The target is an H-type lectin domain-containing protein from Rhodobacterales. Its site consists of an exposed beta strand, a second strand alongside it and nearby loops, with acidic residues at one end.

Target sequence: MKRLNSHQIGIDEGFVSLFDHWAQTTVMWDGAGERTVRATVSFDEPFAEPPTVSLSIAVLDADNESYLRLNLRTEDVTTTDFTIAADTWEDTRIARLGMRWTAIGVLVDTDELWDV

The starting design is a 90-residue minibinder: HSEEELAAVRATIEEAFRKAREQVREADKGDPSVYEIINQNAPLNFDGRRYRVQVQYVRAPNGPWTRSAELLGDPPEEVRRVFEEVVAEQ

Folding the sequences together gives this model.
Amino acid sequence: MKRLNSHQIGIDEGFVSLFDHWAQTTVMWDGAGERTVRATVSFDEPFAEPPTVSLSIAVLDADNESYLRLNLRTEDVTTTDFTIAADTWEDTRIARLGMRWTAIGVLVDTDELWDV
Amino acid sequence: HSEEELAAVRATIEEAFRKAREQVREADKGDPSVYEIINQNAPLNFDGRRYRVQVQYVRAPNGPWTRSAELLGDPPEEVRRVFEEVVAEQ
């Protein structure tokens, strides 16, 4: 459980299209074996500490004739940005993958910033 | 005021490209037969509204890197012009 002070809580969110084979052909659809796609997302403003980041699938366009294999993870969560990584493997074919993300964390306390 | 915001927009787009190219250099140390997609997605703030830029580099197995960039959220012409200028400089 992460305990947050309510006047210091920031919520940032957005959408990222990781890949779209119909816009530009990809190995996620045409290829085989282990494949990874990454996206680094910068926050609107820095958090005071690295935030908690949740991911949700918003677009998933996958082949119906192979097993769906997908691993989603966050990497390198800092006060300013984080990375989404999506893995697939074997004969899996994914044409499009888009993610919604939400970051919740502590903002810099403005009461500690003096305009002297 | 808008000049300071446009300078920040320019700096953010330039930084997104710089970070993407650093990831390209790191990927180039690895196996060139591996397909790579590198994305940098960064916020642009202008006139009280939020937009985003996304920079993408794609390498087909044993192929060259291809670059693209997209301005998201339909920002005004001033922002679009800065975006186009930065993209042309890369």
């Amino acid at each position: 459980m992460k305990r947050l002070n309510s006047h210091q809580i920031g919520i940032d969110e957005g959408f990222v299209s990781l890949f779209d084979h119909w816009a530009q052909t990809t190995v996620m659809w045409d290829g085989a074996g282990e494949r990874t796609v990454r996206a680094t997302v910068s926050f609107d403003e820095p958090f005071a500490e690295p935030p908690t980041v949740s991911l949700s699938i918003a677009v998933l366009d996958a082949d119906n004739e192979s097993y769906l294999r997908l691993n989603l993870r966050t990497e390198d969560v800092t006060t300013t940005d984080f990375t989404i990584a999506a893995d697939t493997w074997e004969d899996t074919r994914i044409a499009r993958l888009g993610m919604r993300w939400t970051a919740i964390g502590v903002l810099v306390d403005t009461d500690e910033l003096w305009d002297v | 005021h808008s000049e300071e915001e446009l300078a920040a927009v320019r700096a953010t787009i330039e930084e997104a490209f710089r970070k993407a190219r650093e990831q390209v250099r790191e990927a180039d140390k690895g196996d060139p037969s591996v397909y790579e997609i590198i994305n940098q997605n960064a916020p642009l703030n202008f006139d009280g509204r939020r937009y985003r830029v996304q920079v993408q580099y794609v390498r087909a197995p044993n192929g060259p890197w291809t670059r693209s960039a997209e301005l998201l959220g339909d920002p005004p012409e001033e922002v679009r012009r800065v975006f186009e200028e930065v993209v042309a400089e890369q």

The binder's first strand pairs with the backbone of target R38, T40 and S42, while arginines on its second strand reach target D12 and D44. All structures here are computed, and so is every verdict on whether a change strengthens, weakens or maintains binding; nothing is measured.

## Variant 1

What does N41->H do in the binder's first strand?

It is predicted to be strongly deleterious. Binder N41 pairs with the backbone of target T40 and S42 and rests against V41. With histidine, the binder cannot be placed reliably, so the larger ring may fit poorly among these neighbours.

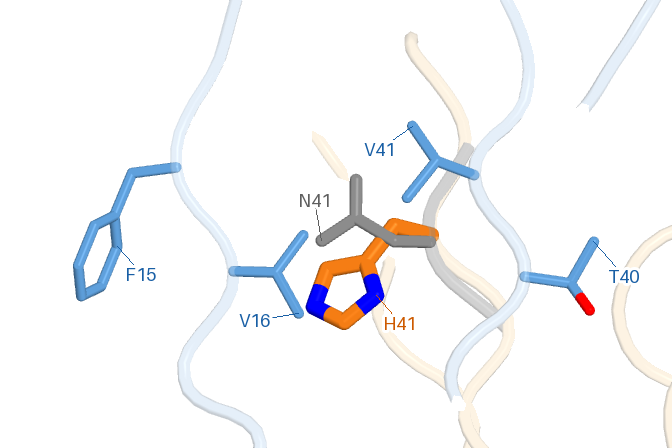
N41->H near target V16, T40 and V41, with the old side chain gray, the new one orange and target residues blue. Here and below, any dashes link polar atoms that lie close in one sampled model; the text follows the consensus of the predictions, so the two can differ.

## Variant 2

How does the binder fare with Q23->H/R52->V?

It is expected to be a much weaker binder. Helix residue Q23 hydrogen-bonds to target T40, and second-strand R52 engages the target's S42 backbone and D44 charge. Valine cannot replace those arginine bonds, but no dependable complex emerges, and either change could be responsible.

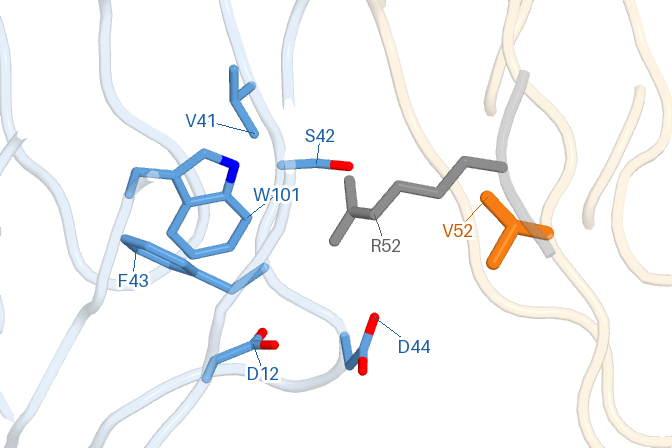
R52->V near target D12, S42, D44 and W101.

## Variant 3

What follows from N41->Q/R50->K?

The pair is predicted to be neutral. Binder Q41 keeps the strand pairing and adds a hydrogen bond to the backbone of target F15. On the second strand, lysine retains the salt bridge to target D44 but loses arginine's links to D12 and E13. Gain and loss may cancel.

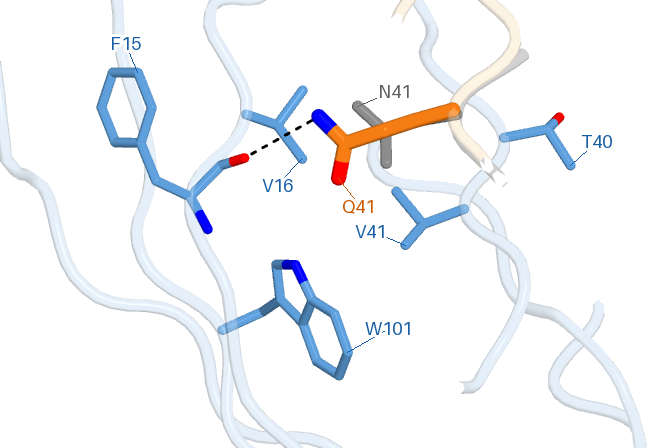
N41->Q near target F15, T40 and V41.

## Variant 4

Does K19->R in the first helix matter?

Binding is expected to stay about the same. Both side chains form a salt bridge with target D81, suggesting that either positive group serves.

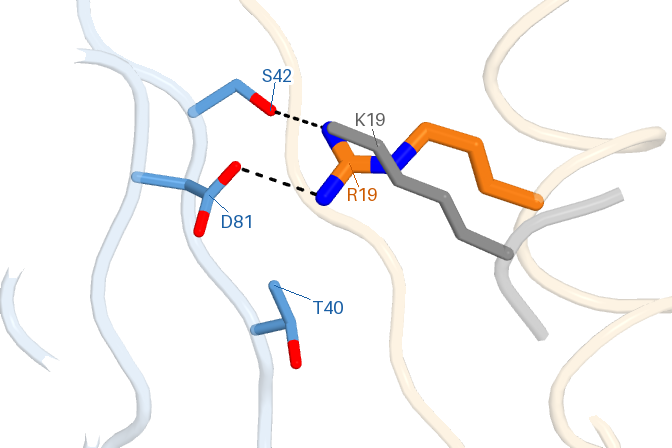
K19->R near target T40, S42 and D81.

## Variant 5

What happens with N39->Y/R50->Y/R52->E?

Together they are predicted to be neutral. Binder Y39 preserves the strand pairing and a hydrogen bond to target L18's backbone, and lies against V37 and A39. The arginines' salt bridges disappear, while new backbone bonds form with target T36. Contact gained at one end of the strand may offset losses at the other.

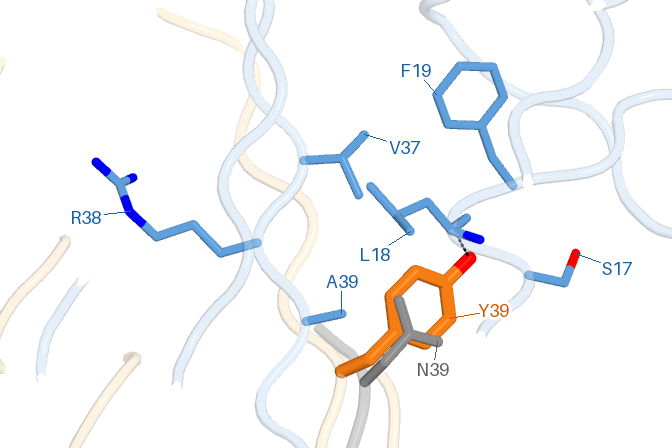
N39->Y near target L18, V37 and A39.

## Variant 6

How does K19->T/N41->H compare with the incumbent, still the starting design?

A much weaker binder is expected. Threonine lacks the charge that pairs with target D81, and no credible bound arrangement appears. Histidine alone has a similar effect, so the lost salt bridge need not be the cause.

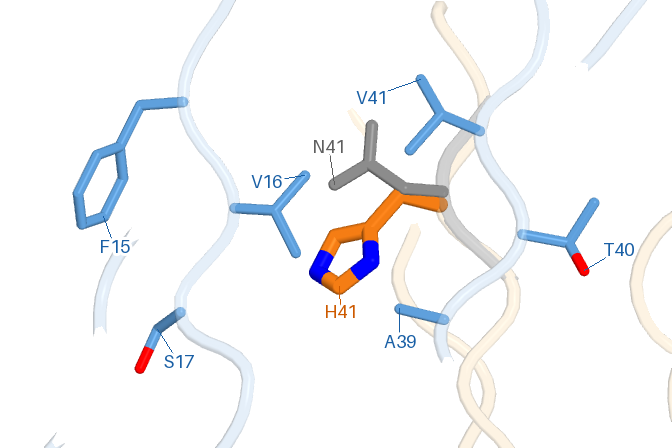
N41->H near target V16, A39 and V41.

## Variant 7

What comes of N39->F/A42->T in the first strand?

The combination is predicted to be deleterious. Binder F39 touches target V16, L18, V37 and A39 but cannot make asparagine's side-chain hydrogen bonds. Binder position 42 only grazes target S42 either way, and binder N41 and P43 lose packing. The added nonpolar contact apparently does not repay these losses.

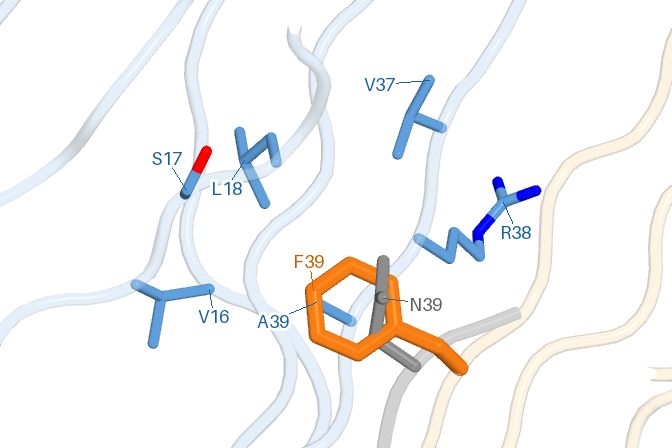
N39->F near target V16, L18, V37 and A39.

## Variant 8

Where does E3->A/N39->Q/N41->H lead?

This variant is expected to be a stronger binder and becomes the incumbent. Binder Q39 keeps the hydrogen bond to target L18's backbone, and binder H41 packs against target V16 as well as V41, with strand pairing intact. Binder Q54 loses its bond to target S17.

Helix position 3 makes no lasting target contact. Since H41 fares badly beside N39, glutamine plausibly helps accommodate the ring, although no change is isolated here.

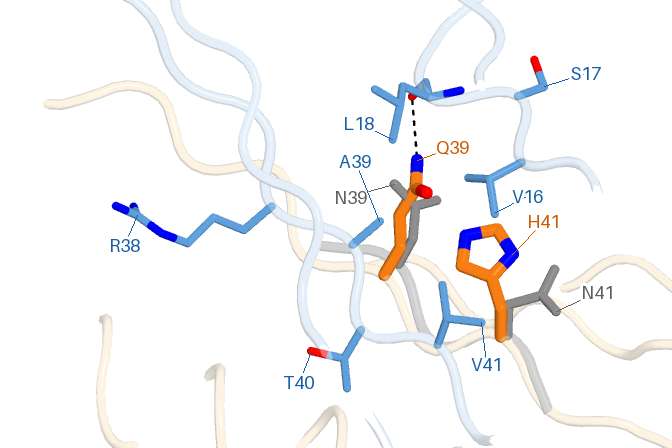
N39->Q/N41->H near target V16, L18, A39 and V41.

## Variant 9

What does Q40->N/R50->H/S68->L do to the new incumbent?

It is predicted to be highly deleterious. The shorter binder N40 scarcely reaches target T40, and H50 gives up arginine's contacts with target D12, E13 and D44. Third-strand position 68 remains marginal to target Q24. The first two changes look the likelier causes.

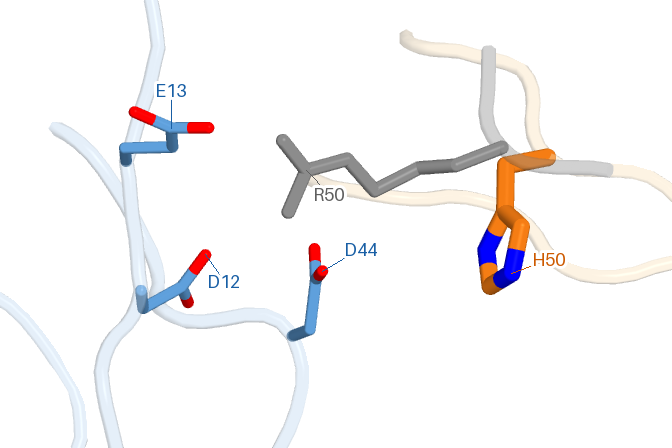
R50->H near target D12, E13 and D44.

## Variant 10

And Q39->Y by itself?

The result is expected to be a far weaker binder. Glutamine's bond to target L18 gives way to a complex too uncertain to interpret. Tyrosine is tolerated in variant 5, so its fit probably depends on its surroundings, perhaps including binder H41.

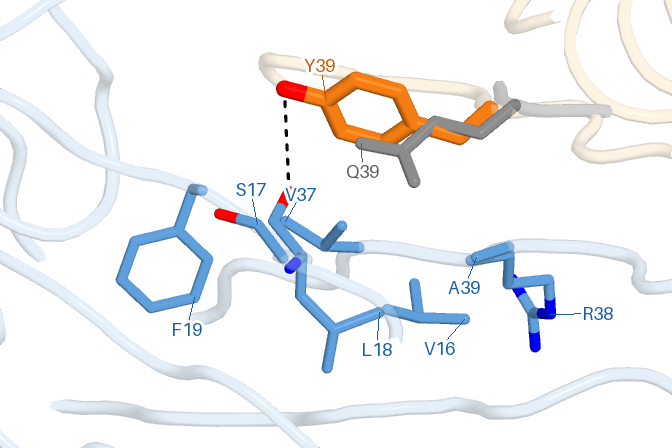
Q39->Y near target V16, L18 and A39.

## Variant 11

What is the effect of Q40->M/H41->E?

The predicted effect is severely deleterious. The original residues cover target T40, V16 and V41, whereas the variant finds no convincing placement. A negative charge beside two valines may be costly, though methionine's share is unknown.

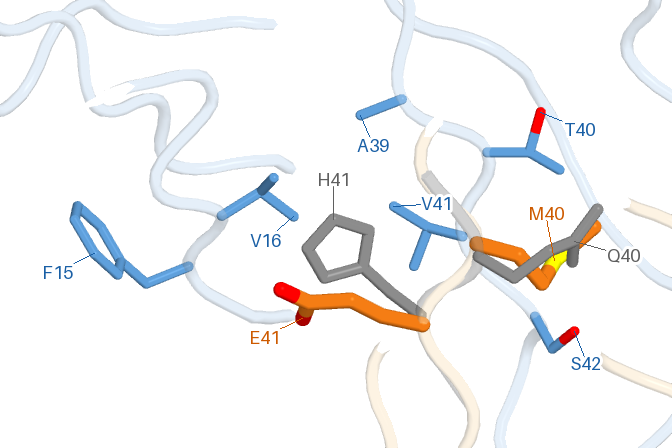
Q40->M/H41->E near target V16, T40 and V41.

## Variant 12

How does I38->Q/P43->Y/N45->Y play out along the first strand?

Much weaker binding is expected. In the incumbent, P43 sits against target S42 and D44, while binder I38 and N45 only brush the target. Two bulky rings might crowd this end, but the variant's position is too uncertain to tell.

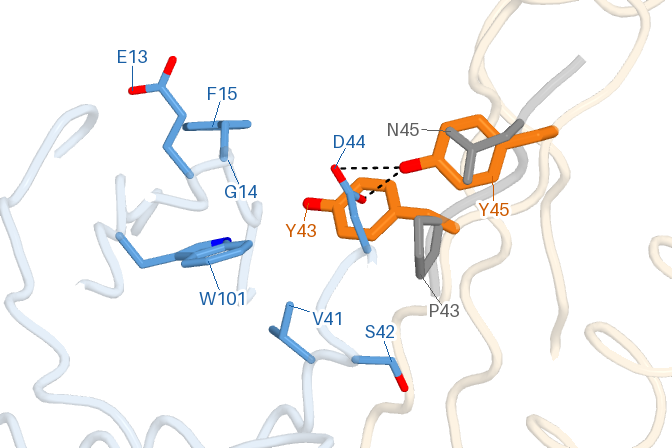
P43->Y/N45->Y near target S42, D44 and W101.

## Variant 13

What about I37->Q/Q39->L, also in the first strand?

The pair is predicted to be beneficial and is carried forward. Binder L39 still contacts target A39 and T40 but loses its hydrogen bonds to L18 and R38. Binder Q37 now bonds to target L18's backbone while staying against V37, apparently taking over that polar role. Binder Q23 loses its bond to target T40.

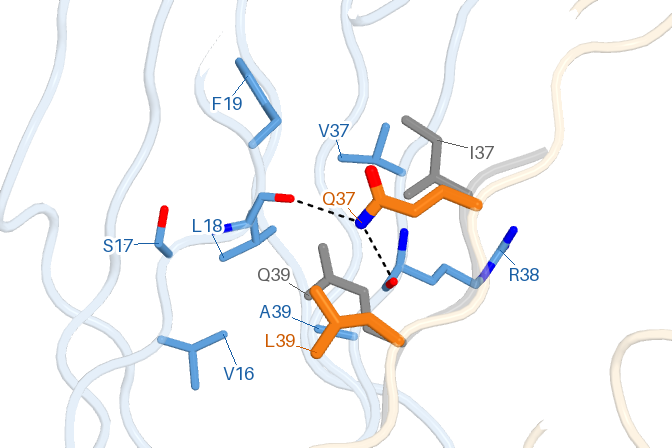
I37->Q/Q39->L near target L18, V37 and A39.

## Variant 14

How does Q23->A/Q37->I turn out?

It is expected to be a far weaker binder. Binder position 23 has little contact to lose. Binder I37 pairs with the backbone of target T36 and R38, but neither it nor L39 can hydrogen-bond to target L18 through its side chain. Binder P43 and N45 also lose contact with target D44. These losses may outweigh the gains, which include a salt bridge from binder E36 to target R38.

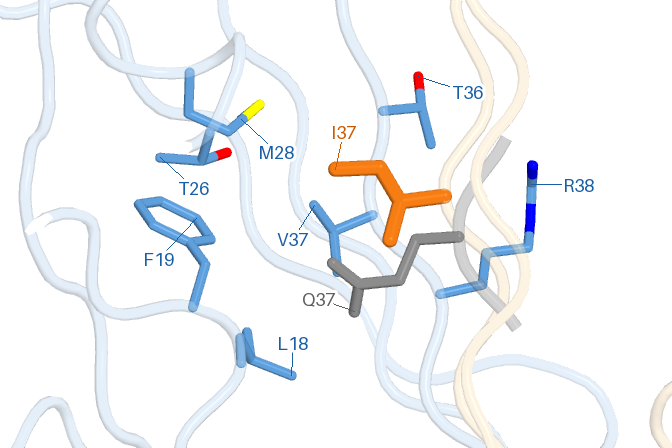
Q37->I near target L18, T36, V37 and R38.

## Variant 15

What does Y35->D do in the loop before the first strand?

This change is predicted to be deleterious. Both residues touch target V27, but a small, charged aspartate probably suits that nonpolar side chain less than an aromatic ring does. Farther away, binder N45 loses its hydrogen bond to target D44.

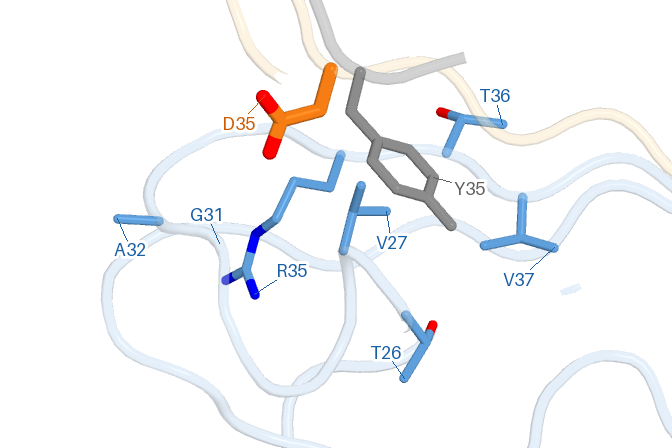
Y35->D near target T26 and V27.

## Variant 16

What happens with L39->Q?

A stronger binder is expected, and it becomes the incumbent. Glutamine keeps leucine's contacts with target A39 and T40 and adds hydrogen bonds to the backbone of S17 and L18. Binder Q37 and Q39 now both reach that stretch, suggesting that its exposed backbone favors amide partners.

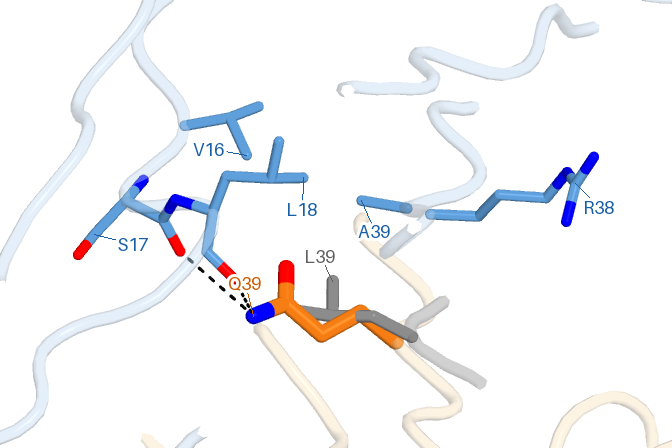
L39->Q near target S17, L18 and A39.

## Variant 17

How does Q39->R/Q56->R compare?

It is predicted to be strongly deleterious. Binder R39 retains the bonds to target S17 and L18, and second-strand R56 gains one to target Q24. However, binder Y35 loses contact with target T25 and T26, and binder Q37 loses its bond to target R38. The arginines' own contacts do not explain the result; their bulk may displace neighbours.

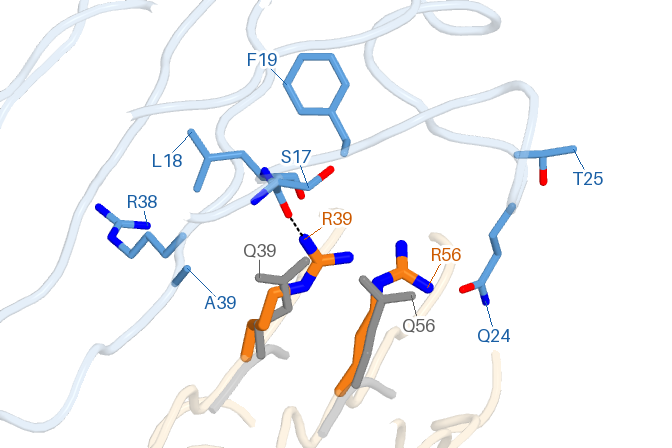
Q39->R/Q56->R near target S17, L18 and Q24.

## The resulting design

Which design comes out best?

Variant 16, carrying E3->A/I37->Q/N39->Q/N41->H, is expected to be a far stronger binder than the start, and its interface is modelled with confidence.

Final sequence: HSAEELAAVRATIEEAFRKAREQVREADKGDPSVYEQIQQHAPLNFDGRRYRVQVQYVRAPNGPWTRSAELLGDPPEEVRRVFEEVVAEQ

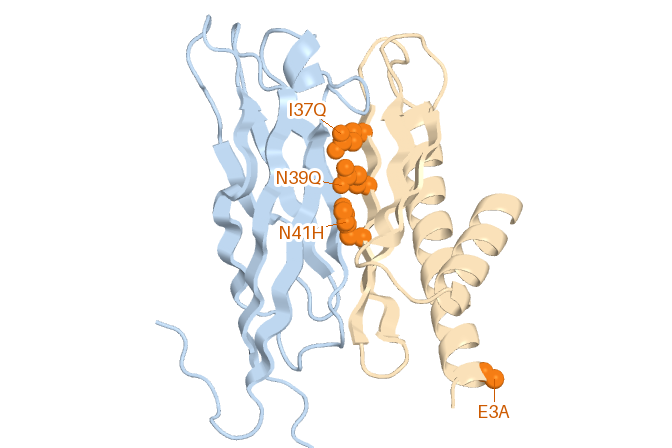
The whole final complex, with the target pale blue, the binder pale orange and side chains that differ from the start as orange spheres.

What does this target want from a binder?

The predictions favor a strand paired with target T40 and S42, with glutamines at binder positions 37 and 39 bonding to the target backbone around L18. They favor H41 against target V16 and V41 when it arrives with Q39 and A3. Around this core, the best design keeps an aromatic Y35 against target T26 and V27, Q40 against target T40, and a compact P43 against target S42 to D44. Binder R50 and R52 supply positive charge near target D12, although some combinations replace them without predicted loss.

The predictions disfavor binder H41 alongside N39, aspartate at 35, and tyrosine at 39 alongside H41. Evidence from combined changes also cautions against glutamate at 41, phenylalanine or arginine at 39, bulky rings at 43 and 45, and leaving both 37 and 39 nonpolar.